Substitutions in a minibinder against the putative isochorismatase family protein YaaI

The target was the putative isochorismatase family protein YaaI from Steroidobacteraceae.

Target sequence: MAKRSKSATALLILDMISEYRYLHGERIVRSARKAAPNIARLRERAHAAGAPVIYVNDTAGKWESDQKSFIDRCMQPESRGREIVQQLAPTPEDYFMFKPMHSAFFGTPLHTLLQRLKIGKLIATGITSHQCVLFTAMDAHVREFELVIPSDCIGAGAAADTKHALYIFSHALMAKVTSSRQLRF

Starting binder sequence: MKEKLDNMTEEEKVEYLMKEAKKIKDKAKNAKSIEEKEEALEEFINLVFGYDIETLEKGFKKFDKKYKGK

All structures and binding changes described here were computed predictions, not laboratory measurements.

Trial 1 tried p.Leu41Val, and predicted binding dropped relative to the starting design. Leu41, in the binder's third helix, had rested against the target's Met138, Ala172 and Leu173. The shorter valine no longer reached Ala172. Elsewhere, binder Lys25 lost its hydrogen bond to the backbone of target His171, and binder Leu56 lost contact with target His164. This hydrophobic patch seemed to need leucine's reach, and the starting design remained the current lead.

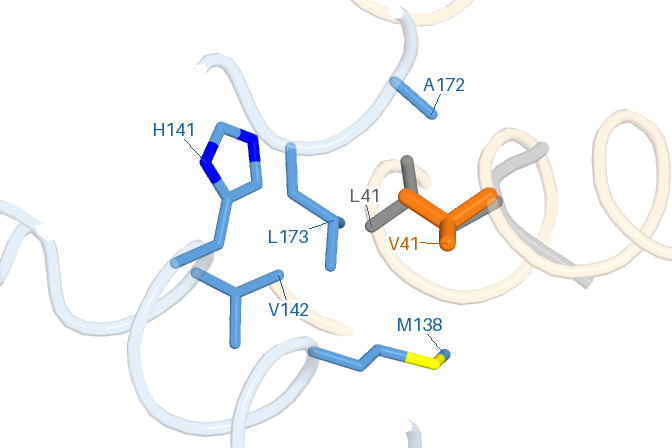
The p.Leu41Val site, with the old side chain in gray, the new one in orange and target residues, including Met138, Ala172 and Leu173, in blue. The close-ups each come from a single predicted structure, whose polar contacts are dashed; some don't hold up in repeat predictions, and the text doesn't count them.

In trial 2, with p.Phe49Val and p.Glu57Met made together, the binder was expected to bind far worse. Phe49, in the third helix, had lain against target His130, His164 and Ile168, whereas Glu57, in the fourth, only grazed target Tyr167. The variant could not be placed reliably on the target. Shrinking a well-engaged ring to valine was a plausible cause, but the two effects could not be separated. Neither substitution was kept.

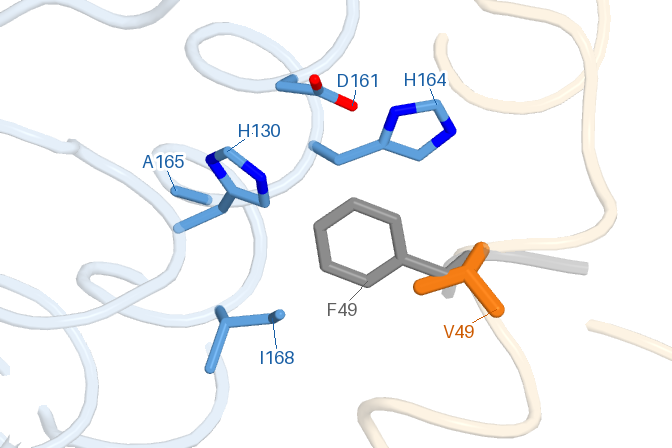
The p.Phe49Val substitution laid onto the earlier design's pose, near target His130, His164 and Ile168.

In trial 3, the p.Ile53Val variant showed improved predicted binding. Ile53, in the binder's fourth helix, had touched target Ala160, Lys163 and His164. Valine, one carbon smaller, stayed against Ala160 and Lys163 but gave up His164. Lost contact did not itself explain a gain, though the smaller side chain may have let the helix settle more comfortably. This variant became the current lead.

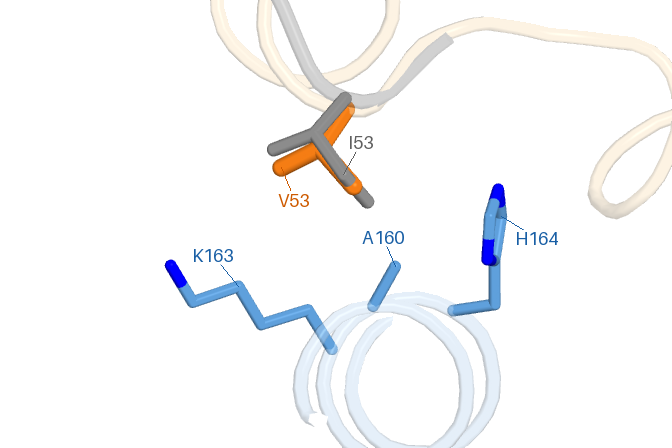
The p.Ile53Val site beside target Ala160, Lys163 and His164.

In trial 4, the predicted affinity conferred by p.Phe49Leu and p.Glu57Asp trailed that of the current lead by a wide margin. No dependable binding arrangement emerged to replace the contacts of Phe49 with target His130, His164 and Ile168. Both substitutions looked conservative, but branched leucine fills space differently from a flat ring, and aspartate is shorter than glutamate and less favorable in a helix. Either could have mattered, and both were dropped.

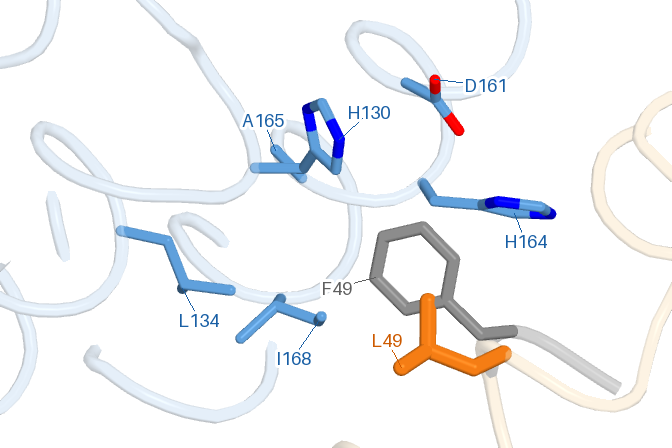
The p.Phe49Leu site with target His130, His164, Ile168 and their neighbors.

Trial 5 introduced p.Lys25Leu and gave a binder predicted to be far looser than the current lead. Lys25, in the second helix, had leaned on target His171 and donated a hydrogen bond to its backbone. Leucine's side chain cannot make that bond, and the modelled complex became uncertain. The bond may have helped to position this particular design, so the lysine stayed.

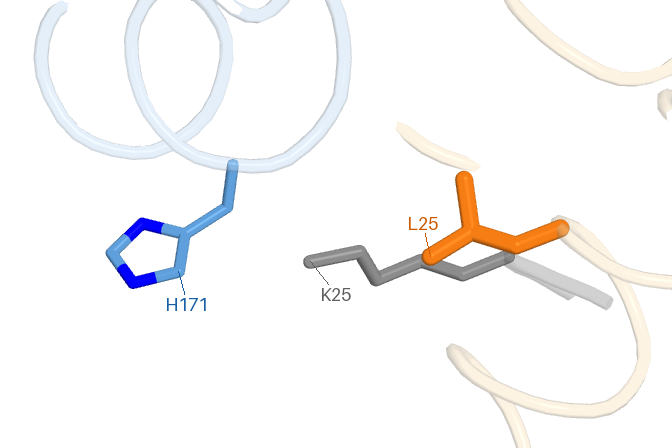
The p.Lys25Leu substitution laid onto the earlier design's pose, beside target His171.

Applied in trial 6, p.Glu42Met was predicted to be about neutral for binding. Glu42, in the third helix, had made no consistent contact with the target. Methionine reached target Met138, and binder Glu38 also came against that residue. The added contact looked chemically suitable but brought no clear benefit, and the current lead was unchanged.

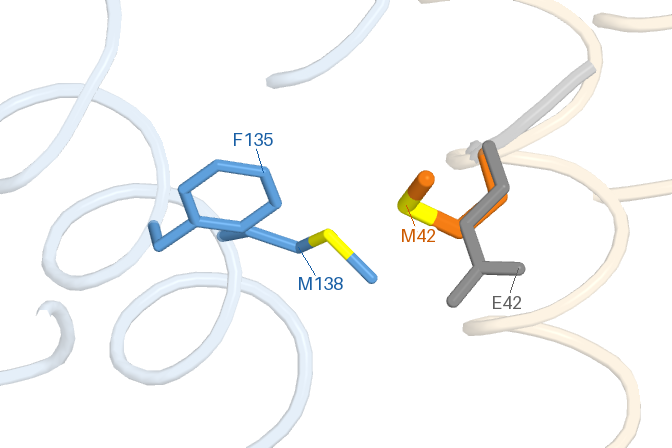
The p.Glu42Met site near target Phe135 and Met138.

Trial 7 tried p.Phe44Asp, p.Tyr51Leu and p.Leu56Phe, and modelled binding fell steeply. Phe44, in the third helix, had covered target Ile168, His171 and Ala172. Tyr51, in the following loop, had hydrogen-bonded through its backbone to target His164, and Leu56, in the fourth helix, had met His164 and Tyr167. The variant had no trustworthy position on the target. Placing a charged aspartate against a largely nonpolar surface was the most obvious suspect, although the other changes could have contributed. All were discarded.

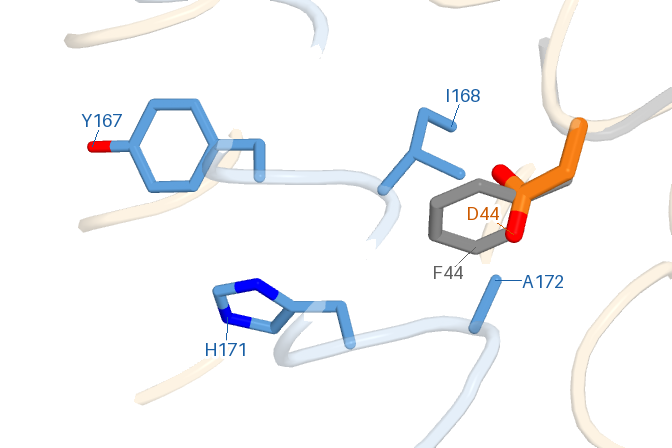
The p.Phe44Asp site facing target Tyr167, Ile168, His171 and Ala172.

In trial 8, with p.Lys25Tyr, p.Ile34Leu and p.Val48Leu in place, the binder was expected to bind much worse. Lys25 had bonded to target His171, while in the third helix Ile34 had touched target Val142 and Val48 had sat against His164 and Ile168. Again the prediction settled on no convincing complex. Bulkier residues at positions 25 and 48 might have crowded the target, but no single substitution could be blamed, and none was retained.

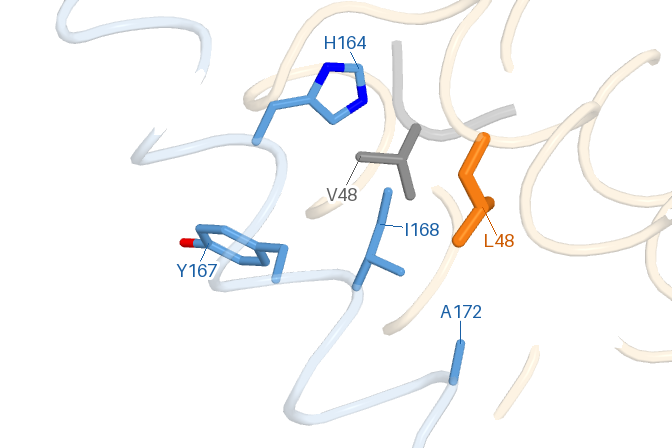
The p.Val48Leu site near target His164, Tyr167 and Ile168.

In trial 9, the variant with p.Lys25Asn, p.Phe44Val and p.Phe60Ser showed sharply reduced predicted binding. All three original residues had touched target His171, with Phe44 also meeting Ile168 and Ala172, and Phe60, in the fourth helix, meeting Tyr167. The replacements were all smaller, and the binder's placement became unreliable. Stripping so much from around His171 probably removed important support, though each substitution's share was unknown. The current lead stood.

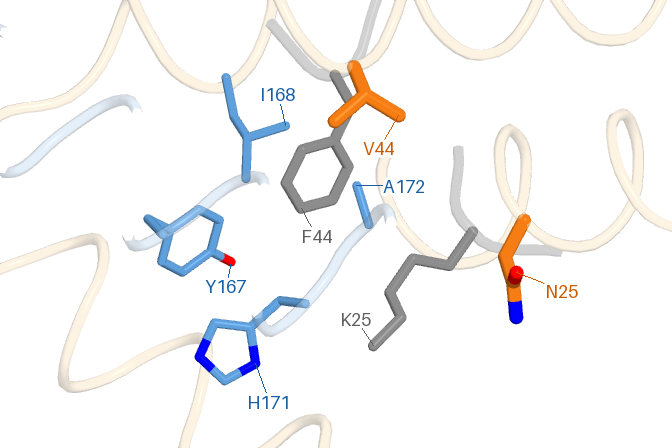
The p.Phe44Val and p.Lys25Asn sites with target Tyr167, Ile168, His171 and Ala172.

In trial 10, the computed affinity conferred by p.Phe49Tyr and p.Glu57Asp fell far short of the current lead's. Tyr49 kept target His164 and Ile168 but lost His130. Asp57 hydrogen-bonded to target Tyr167 through both backbone and side chain, where glutamate had only brushed it. Binder Leu41 gained contact with target His141, while Lys25 lost its bond to His171. The added hydroxyl may have fitted poorly and shifted the binder, but p.Glu57Asp, shared with trial 4, was also a suspect. New hydrogen bonds did not guarantee a better prediction, and the pair was rejected.

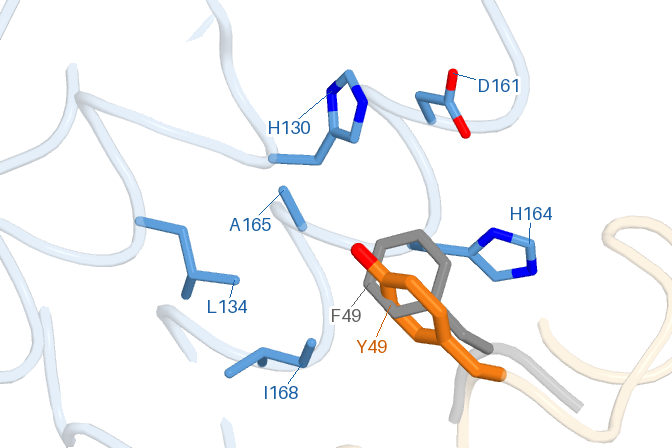
The p.Phe49Tyr site among target His130, Leu134, His164 and Ile168.

Trial 11 combined p.Lys25Leu, p.Ile34Pro and p.Tyr51Phe and gave a binder predicted to be tighter than the current lead. Leu25 lacked the lysine's hydrogen bond but nestled against target His171 and Ala172. Pro34, near the start of the third helix, where proline is often tolerated, only skimmed target Val142, which isoleucine had contacted more fully. Phe51 preserved the backbone hydrogen bond to target His164, which needed no side-chain hydroxyl.

Because p.Lys25Leu alone had fared so badly in trial 5, its effect appeared to depend on its companions, and the lysine's bond was evidently not indispensable. The contacts did not reveal how the combination helped. All three substitutions entered the current lead.

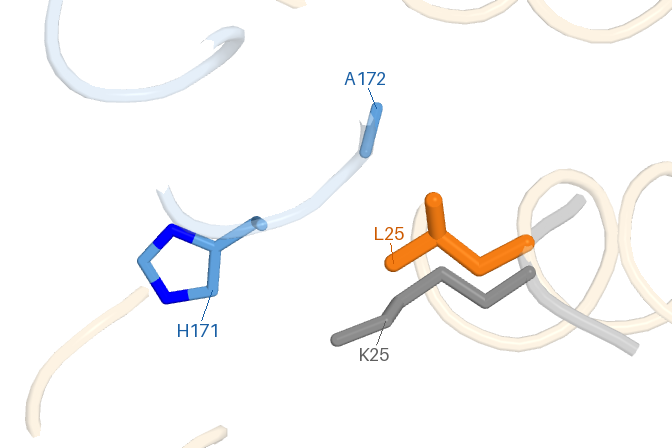
The p.Lys25Leu site beside target His171 and Ala172.

Applied in trial 12, p.Glu38Lys and p.Glu42Met were together predicted to be beneficial for binding. Glu38, in the third helix, had held a negative charge close to the target's negative Asp139. Lysine formed a salt bridge with Asp139 and also lay along Met138. Met42 contacted target Phe135 and Met138, where glutamate had only grazed Met138. Since p.Glu42Met had been about neutral in trial 6, turning repulsion into attraction was the likelier source of the gain. However, that comparison involved an earlier lead, and p.Glu38Lys was never tried alone. Both were carried forward.

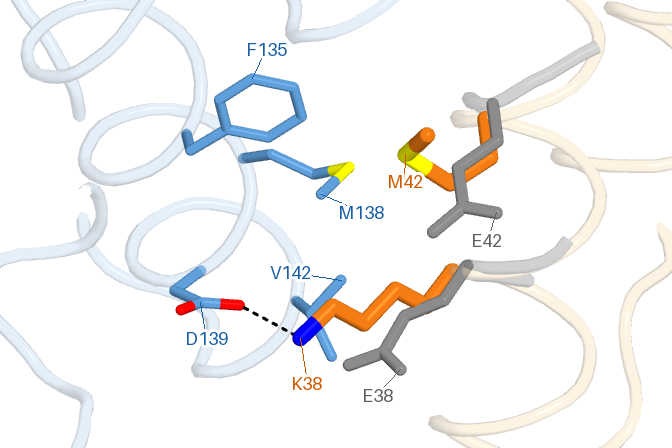
The p.Glu38Lys and p.Glu42Met sites with target Phe135, Met138 and Asp139.

Trial 13 tried p.Lys37Val and p.Ile45Phe, both in the third helix, and predicted binding dropped heavily. Lys37 had rested on target Val142, whereas valine made only glancing contact with Val142 and Asp139. Ile45 had fitted against target Leu134 and Ile168, but phenylalanine left both and met Phe135 instead. The ring may have been too large for the space, and the valine too short, though neither effect was isolated. Neither substitution was adopted.

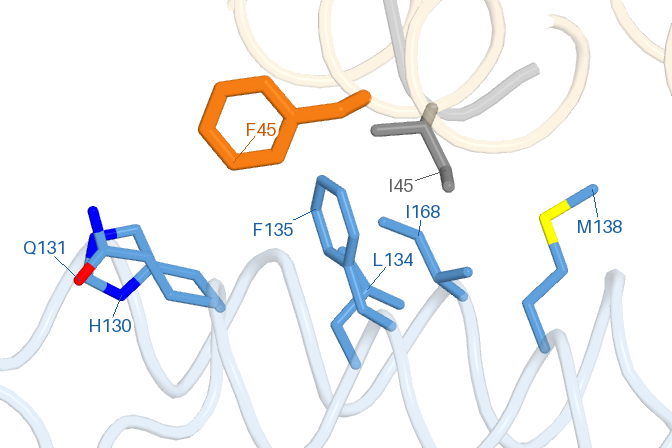
The p.Ile45Phe site near target Leu134, Phe135 and Ile168.

In trial 14, with p.Phe49Met made, the binder was expected to bind about equally well. Methionine kept target His164 but lost the ring's contacts with His130 and Ile168. An aromatic residue was therefore not essential in this design, perhaps because a long, flexible side chain could adapt to the site. The far poorer valine, leucine and tyrosine variants had all used earlier leads and also changed position 57, so they offered no clean comparison. Phe49 was retained.

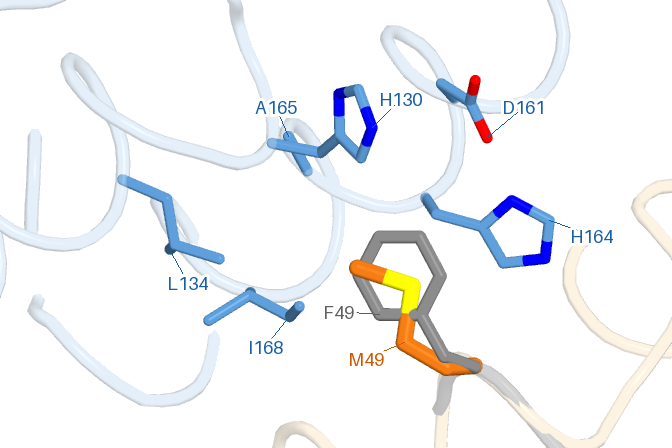
The p.Phe49Met site near target His130, His164 and Ile168.

In trial 15, the p.Val48Met variant showed reduced predicted binding. Val48 had sat against target His164 and Ile168. Met48 kept Ile168 and hydrogen-bonded through its backbone to His164, but binder Phe44 lost contact with target His171. The longer side chain may have nudged the third helix out of place, a reading consistent with the poor showing of the Leu48 combination in trial 8. Valine stayed.

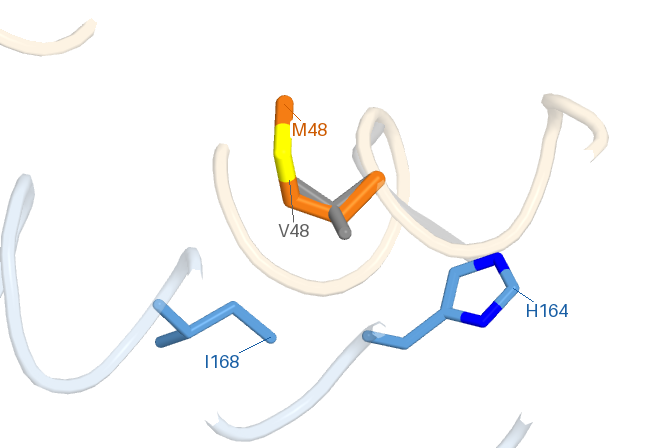
The p.Val48Met site beside target His164 and Ile168.

The best design overall came from trial 12 and carried p.Lys25Leu, p.Ile34Pro, p.Glu38Lys, p.Glu42Met, p.Tyr51Phe and p.Ile53Val. It was predicted to bind far better than the starting design, with a confidently modelled interface.

Final binder sequence: MKEKLDNMTEEEKVEYLMKEAKKILDKAKNAKSPEEKKEALMEFINLVFGFDVETLEKGFKKFDKKYKGK

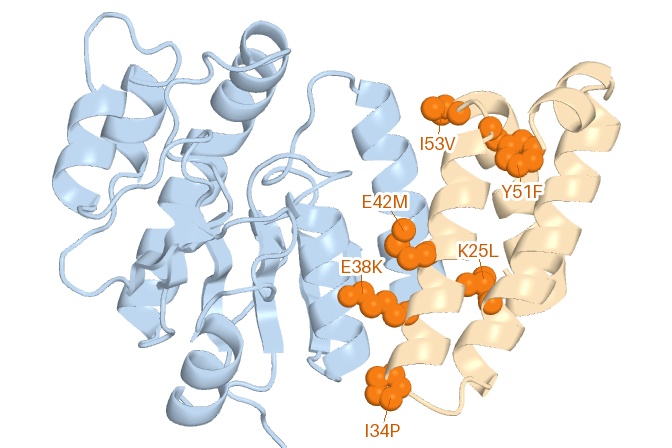
The whole final complex, with the target in pale blue, the binder in pale orange and the side chains that differ from the start as orange spheres.

For this target, the predictions favored a mostly hydrophobic binder face, closely sized to the helical surfaces from Leu134 to Val142 and from Ala160 to Leu173. At its center, they favored leucine at binder position 41, isoleucine at 45, compact valine at 48, and phenylalanine or methionine at 49. Binder Phe44, Leu56 and Phe60 covered the stretch around target Tyr167, Ile168 and His171, although they were only ever changed in combinations. Phe63 and a hydrogen bond from Asp64 also engaged His171, and the backbone at position 51 bonded to target His164.

Toward the edges, the predictions favored valine over isoleucine at binder position 53 and a positive residue at 38, opposite target Asp139, together with Met42. Leucine at 25 was favored only in the company of Pro34 and Phe51. They argued against shortening Leu41 or lengthening Val48 and, less certainly, against a bulky ring at 45, a small or charged residue at 44, changing positions 49 and 57 together, and leaving a negative charge beside target Asp139.